A tyrosine on a β-strand, with a phenylalanine beside it and charged side chains close by, marks one side of this site on 7,8-dihydroneopterin aldolase from Bacillaceae. The rest is formed mainly by a short helical stretch carrying a leucine and a loop containing prolines and a glutamate. The starting design, a 94-residue minibinder, lay against this surface with its first two helices.

Target sequence: MDKIHVKGMKFYGYHGLYPEENKLGQRYIVHLTIETDLSKAGKTDHMDNSIDYGRIYEVTKEIVEGRARKLVEALAEDIASQLFHAFPTINGINVEIEKPEAPIPGQFDAVGVEIYRENPL

Starting binder: GEAERRLRKALRKAIRWFAFLLVRQSEKEKDPENKAAADDRVDTARKLYIQLVMQGQSAFDIKRKAKEEQGLFDAVDSTPEVEEAKDALVAVLQ

Structure prediction before any mutation:
């Protein structure tokens, strides 16, 4: 399956189970892999046959910077769901969310989740 | 460069963890004046973190700003956790 990548989107959000996270906030890094047929866009060199990276970014931004969720799992589900609604031609979406500064006293680059969803239609 | 990237990695974690524990300490403070001072430290640490990770300021600039912020390291109700996080941040600022 052909893929569109939008990697390393950085947002500031207030998600989390700790009240301190909800007050202080932290950065979130979102990586998307979007499965869709790119053959028509590639053969025609016409944007109407592809998906605008800017619109993908805007949909993701509104969710991550919107209302706080308790779990990044819920955040990832919402991103996938809204992208399917905005772009019905998407066949599948991989969503990875990183919390590089999660409130865990240890040495790590990040914690997070990765989910894959197929278009429910 | 590499030196800036290493400093950035150390600063983002140290500032964020210290800020997290400052919020926790501030929530326990009962004296209104002491709480206001603690909240000012939280705001300072949060601002430095955002400048570093969201606004693209260099790690060297953030290090300098952190060292210049009077009161950021004042004790308000020093738990062992806050002191440890403070010491780790101070070590990064050396």

Every structure and outcome here was computed, and none was measured at the bench. Each candidate was made from the running best and compared with it, and all substitutions were in the binder.

The first candidate was Ala19Leu + Arg24Val + Glu27Gln + Val42Ile. Ala19 rested against target Leu24, which Val42 only grazed, while Arg24 and Glu27 formed salt bridges with target Glu20 and Lys23, respectively. Placed in the starting design, the set shifted predicted binding unfavorably. Leu19 still met target Leu24, Val24 touched target Glu20, and Ile42 reached target Lys23, but the salt bridges were gone. Lost charge pairing was a plausible cause, though the extra bulk at position 19 could also have mattered.

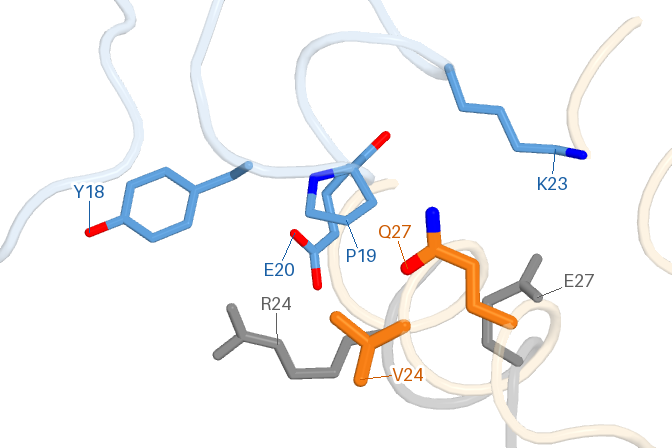
Glu27Gln and Arg24Val near target Pro19, Glu20 and Lys23, with old side chains in gray, new ones in orange and target residues in blue. Here and below, any dashes link polar atoms that lie close in one sampled model; only those that persist from model to model count as bonds in the text.

Next, Ala19Trp alone replaced the methyl group facing target Leu24 with a large indole. Predicted affinity fell sharply, and the binder could no longer be placed reliably on the target. The alanine probably sat where the two surfaces came too close to admit a ring.

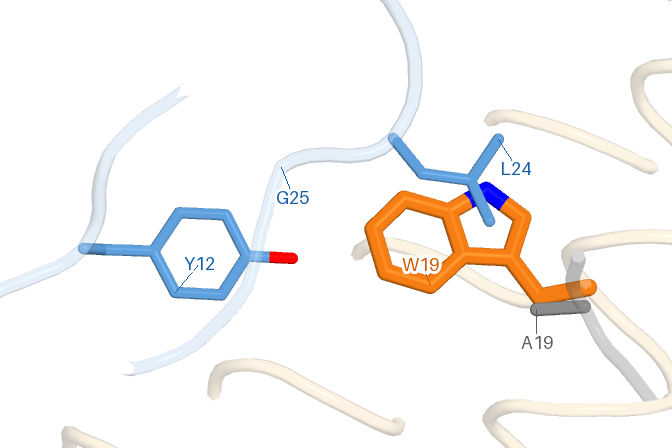
Ala19Trp beside target Tyr12, Leu24 and Gly25.

Arg12Gln + Arg24Tyr + Glu27Asp + Tyr49Gly altered both helices. Arg12 paired with target Glu101 while lying near the like-charged target Arg27, and Arg24 and Glu27 held their salt bridges. Tyr49 leaned on target Tyr12 and hydrogen-bonded to target Glu101. This form of the binder was predicted to grip less tightly. Asp27 kept the bridge to target Lys23 and Gln12 hydrogen-bonded to target Glu101, but Tyr24 hardly reached target Glu20 and Gly49 made no lasting contact. Giving up the arginines' charges and the ring at 49 could each have contributed, as could glycine's tendency to loosen a helix.

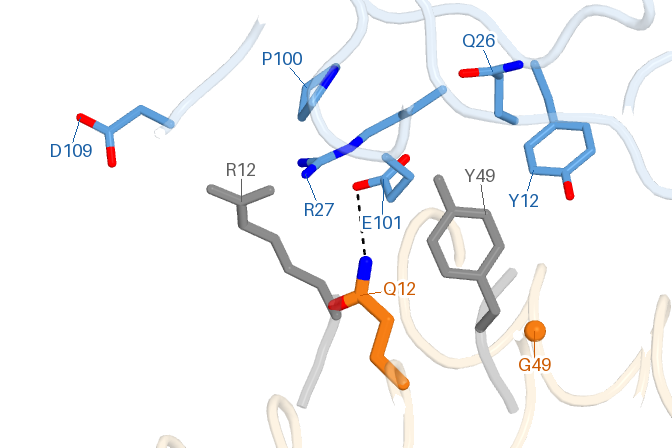
Arg12Gln and Tyr49Gly among target Tyr12, Arg27 and Glu101.

Met54Gln changed a side chain on the second helix that lay across target Phe11, Tyr12 and Arg27. Set against the running best, the variant was a far weaker binder in the prediction. Of those partners, Gln54 kept only Tyr12. Glutamine is nearly as long as methionine, so the likely problem was polarity: an amide is poorly suited to covering aromatic residues and the carbon stem of an arginine.

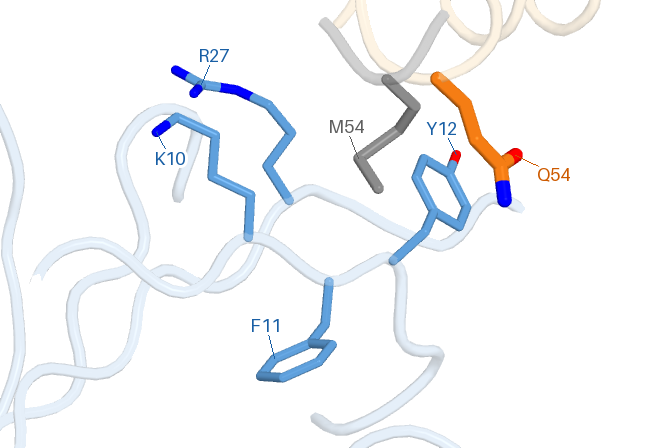
Met54Gln with target Lys10, Phe11, Tyr12 and Arg27.

In Arg16Glu + Ala19Ile + Arg46Asn + Met54Ser, the original Arg16 hydrogen-bonded to the backbone of target Gly25 and lay against target Glu101. Ala19 and Arg46 both touched target Leu24, and Met54 covered the strand residues. Predicted affinity was severely compromised, and no dependable bound arrangement emerged. Crowding at 19 and a polar residue at 54 echoed the earlier single substitutions, and Glu16 may have been repelled by target Glu101, but these effects could not be separated.

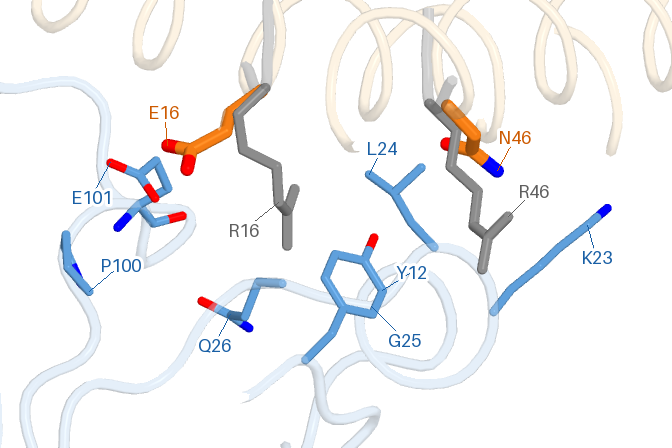
Arg46Asn and Arg16Glu, laid onto the earlier design's pose, near target Tyr12, Leu24, Gly25 and Glu101.

Arg16Glu + Phe20Trp + Arg24Glu + Val53Asn reversed the charges of the arginines facing target Glu101 and Glu20. It also enlarged Phe20, which nestled among target Glu20, Leu24 and Pro103, and changed Val53, which touched target Arg27. Together these shifted computed binding very unfavorably, again leaving the complex too uncertain to read contacts from. Pointing acids at acids was an obvious suspect, although the larger ring and the polar residue at 53 may have shared the blame.

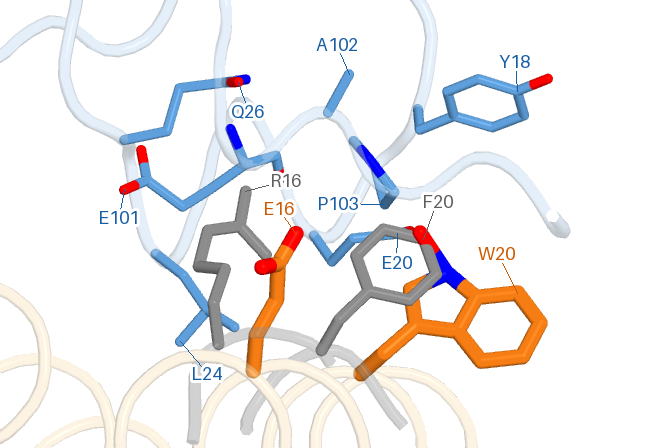
Phe20Trp and Arg16Glu near target Glu20, Leu24, Glu101 and Pro103.

Then came Arg16Tyr + Trp17Leu + Phe20Val + Tyr49Met. Trp17 had no stable partner, whereas Arg16 reached target Gly25 and Glu101, Phe20 met target Glu20, Leu24 and Pro103, and Tyr49 spanned target Tyr12 and Glu101. Predicted affinity after these changes was essentially unchanged. Tyr16 settled against target Leu24, Glu101 and Pro103, while Val20 retained only target Glu20 and Met49 just brushed its former partners. A gain at one position may have masked losses at others.

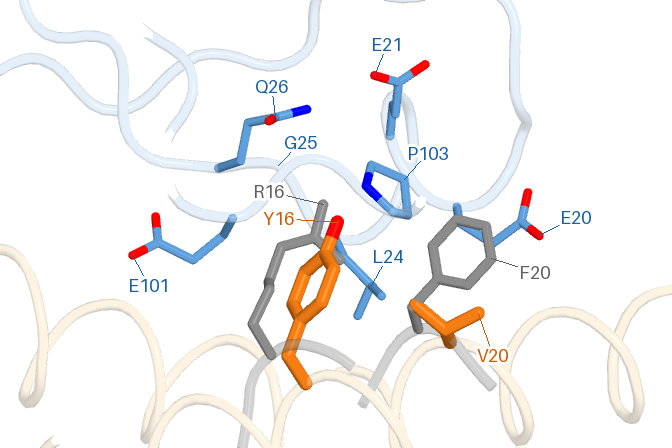
Arg16Tyr and Phe20Val with target Glu20, Leu24, Glu101 and Pro103.

Arg16Thr, by itself, shortened the side chain that bonded to the backbone of target Gly25 and touched target Glu101. The threonine form was expected to hold on about as tightly. Thr16 stayed against target Glu101 without the backbone hydrogen bond, and binder Val23 slipped off target Leu24. Apparently arginine's charge and reach were adding little here.

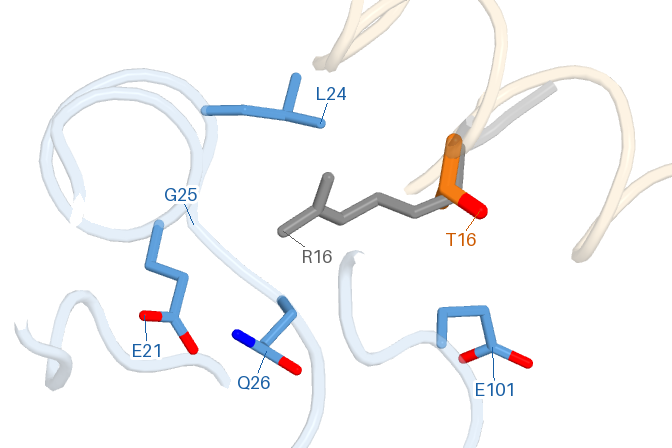
Arg16Thr near target Leu24, Gly25 and Glu101.

Arg16Tyr was also tried alone, putting a phenol in place of that same arginine between target Gly25 and Glu101. The variant was a stronger predicted binder and became the running best. Tyr16 preserved the hydrogen bond to the Gly25 backbone and fitted against target Leu24, Gly25, Gln26 and Glu101. A rigid ring with a polar tip seemed to fill this spot better than a flexible arginine or a short threonine. The result also implied that its three earlier companions had collectively cancelled its benefit.

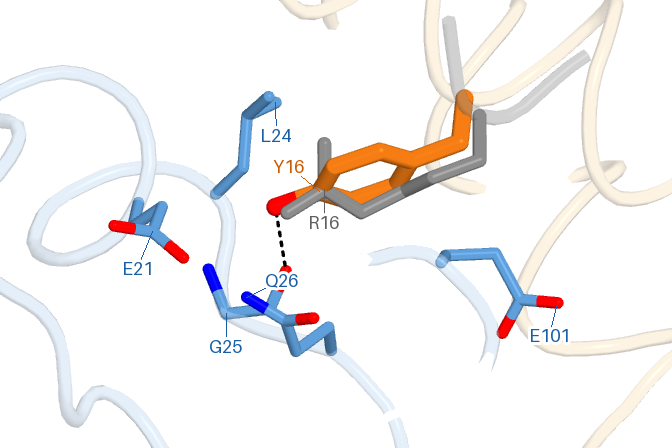
Arg16Tyr with target Leu24, Gly25, Gln26 and Glu101.

On this new background came Arg46His + Ser58Asp + Lys67Arg + Ala88Glu. Only Arg46 had engaged the target, touching its Leu24 and hydrogen-bonding to that residue's backbone and to its Tyr14. Predicted affinity was about the same. His46 kept the interactions with target Leu24 and bonded to target Tyr12 instead of Tyr14, suggesting that another hydrogen-bonding side chain could serve here. Glu88 skimmed target Gly106, and small rearrangements brought binder Trp17 onto target Ile104 while Met54 left target Lys10 and Phe11. None of these substitutions was kept.

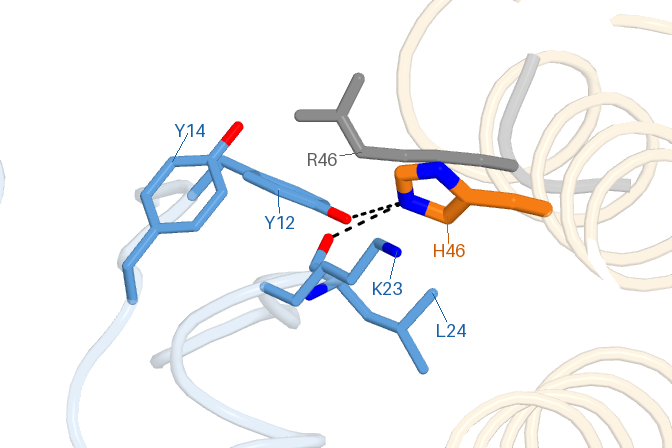
Arg46His among target Tyr12, Tyr14, Lys23 and Leu24.

Ala10Gln changed a first-helix position that had no regular contact with the target. Placed in the running best, it left modelled binding roughly where it was. Gln10 found no partner either, as would be expected of a side chain lying outside the interface, and the alanine stayed.

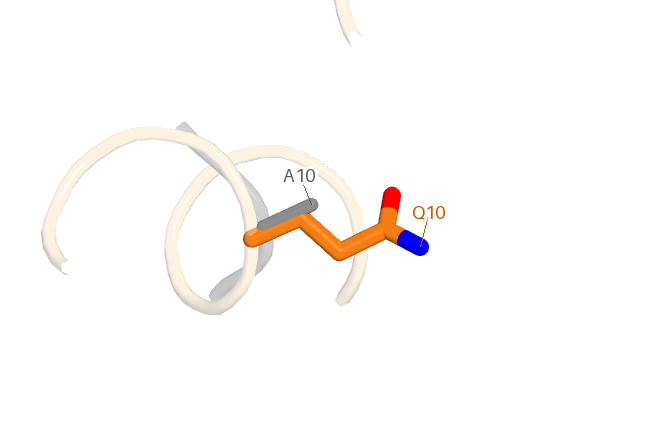
Ala10Gln, with no target residue close enough to be drawn.

Ile50Ala trimmed a branched side chain that pressed on target Tyr12. Computed affinity was reduced. Ala50 scarcely reached the ring, and binder Arg46 lost its hydrogen bond to the backbone of target Leu24. Isoleucine's bulk probably both covered the tyrosine and helped seat the second helix.

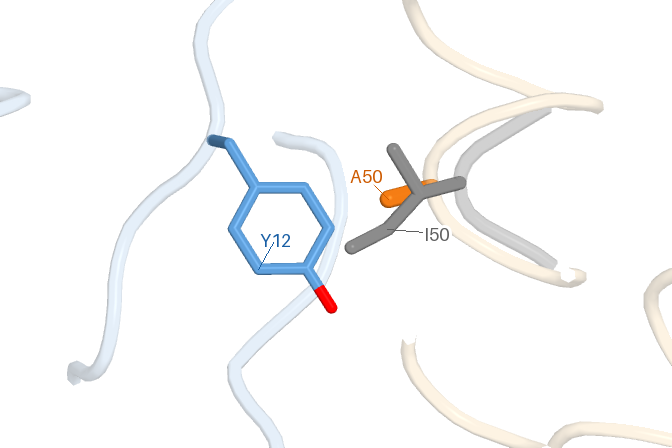
Ile50Ala facing target Tyr12.

Lys13Arg + Phe20Tyr + Val42Leu + Ile50Val made four conservative exchanges. In the running best, Lys13 bonded to the backbone of target Phe108, Phe20 contacted target Tyr18, Glu20 and Pro103, Val42 grazed target Leu24, and Ile50 lay on target Tyr12. This form was predicted to hold the target less tightly. Arg13 hydrogen-bonded along the backbone of target Glu101, Ala102, Ile104 and Gly106, and Val50 still met target Tyr12. However, Tyr20 lost target Tyr18, and binder Tyr16 came away from target Gly25. The new loop bonds may have come at the expense of the first helix's fit, though no single substitution could be blamed.

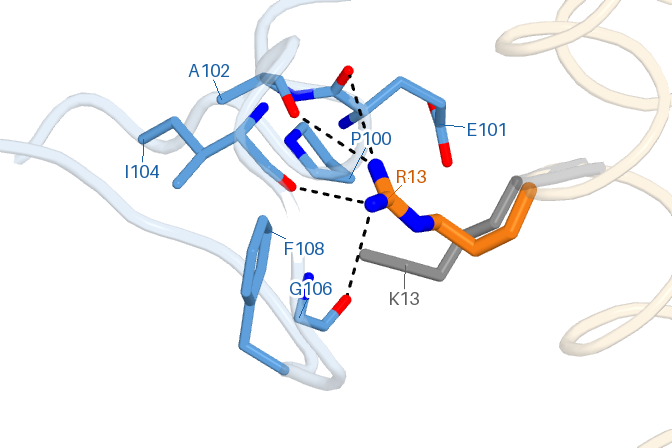
Lys13Arg by the target loop containing Glu101, Ala102, Ile104, Gly106 and Phe108.

Trp17Met + Lys30Thr + Lys47Arg + Val76Ile mostly involved positions without target contacts. The exception was Trp17, which in the running best rested on target Pro103. The variant was computed to be a stronger binder, and all four substitutions were carried forward. Met17 stayed on target Pro103, and the other three still had no steady partners. Elsewhere, binder Arg12 gained hydrogen bonds to the backbone of target Pro100 and Asp109, and Met54 made contact with target Arg27. A slimmer residue at 17 might have let the helix settle against the loop, but the contacts did not reveal which change was responsible.

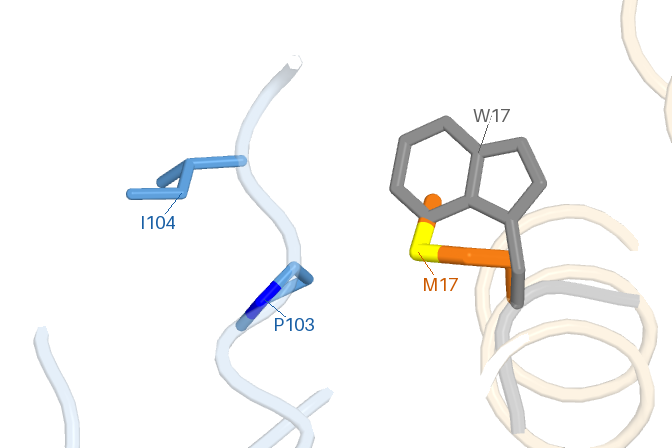
Trp17Met next to target Pro103 and Ile104.

Val23Tyr + Arg24Gln + Tyr49Arg + Ile50Val followed. Val23 and Arg24 both touched target Glu20, the arginine through a salt bridge, and Ile50 sat on target Tyr12. Tyr49 now lay against target Tyr12, Gln26 and Glu101, hydrogen-bonding to that glutamate and to the backbone of target Arg27. Predicted affinity was badly compromised, with no trustworthy model of the complex. Plausible causes included the missing salt bridge, added bulk at 23, and a positive charge near target Arg27 in place of a well-seated ring.

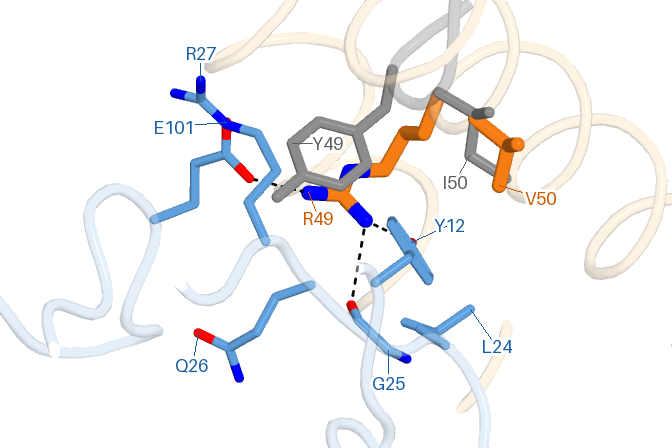
Tyr49Arg and Ile50Val near target Tyr12, Gln26, Arg27 and Glu101.

Ala19Trp was then tried in the updated running best, where the alanine still faced target Leu24. It shifted predicted binding strongly in the unfavorable direction. This time the complex could be modelled, and Trp19 did touch target Leu24. Despite some new packing elsewhere, binder Arg12 lost its bonds to the backbone of target Pro100 and Asp109, and Tyr16 lost a hydrogen bond to target Gln26. The indole seemed to fit only by displacing the helix.

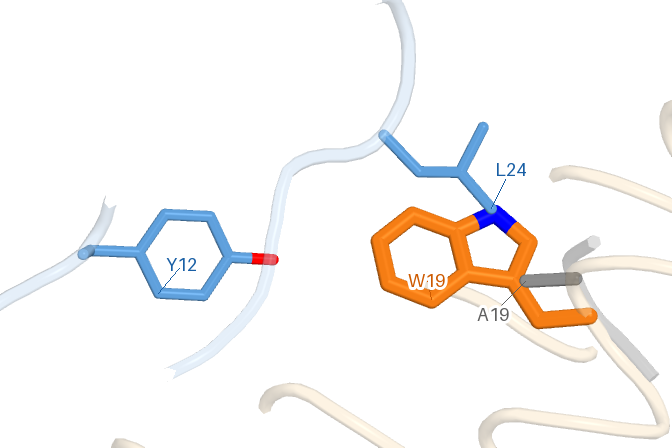
Ala19Trp with target Tyr12 and Leu24.

The best design overall therefore carried Arg16Tyr + Trp17Met + Lys30Thr + Lys47Arg + Val76Ile. It was predicted to bind far better than the start, with a confidently modelled interface.

Final binder: GEAERRLRKALRKAIYMFAFLLVRQSEKETDPENKAAADDRVDTARRLYIQLVMQGQSAFDIKRKAKEEQGLFDAIDSTPEVEEAKDALVAVLQ

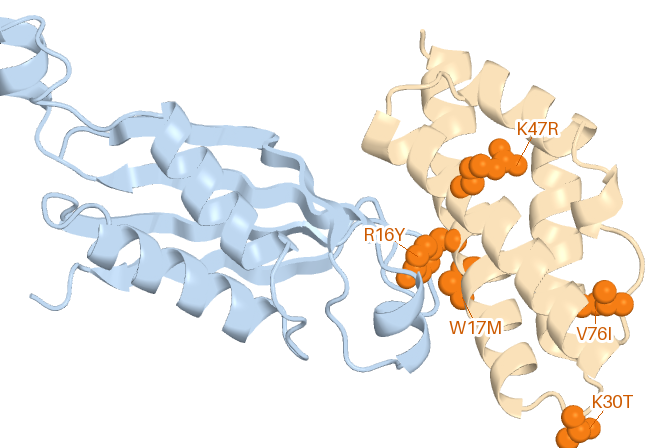
The whole final complex, with the target in pale blue, the binder in pale orange and side chains that differ from the start as orange spheres.

For this target, the predictions favor a binder that covers the strand around target Tyr12 with nonpolar side chains and fits closely around target Leu24. The clearest evidence, from single substitutions, supports methionine at binder position 54, isoleucine at 50, a small alanine at 19, and tyrosine at 16, where the side chain can both pack and hydrogen-bond to the target backbone.

Combined substitutions give weaker support to keeping Phe20 against target Pro103, Tyr49 between target Tyr12 and Glu101, and Arg12 and Arg24 opposite target Glu101 and Glu20. Met17 belongs with its three companions, since they were only tried together, and position 46 appears to accept histidine as well as arginine. The predictions argue against bulk at 19, a polar residue at 54, a smaller one at 50 and, less certainly, acids facing the target's glutamates.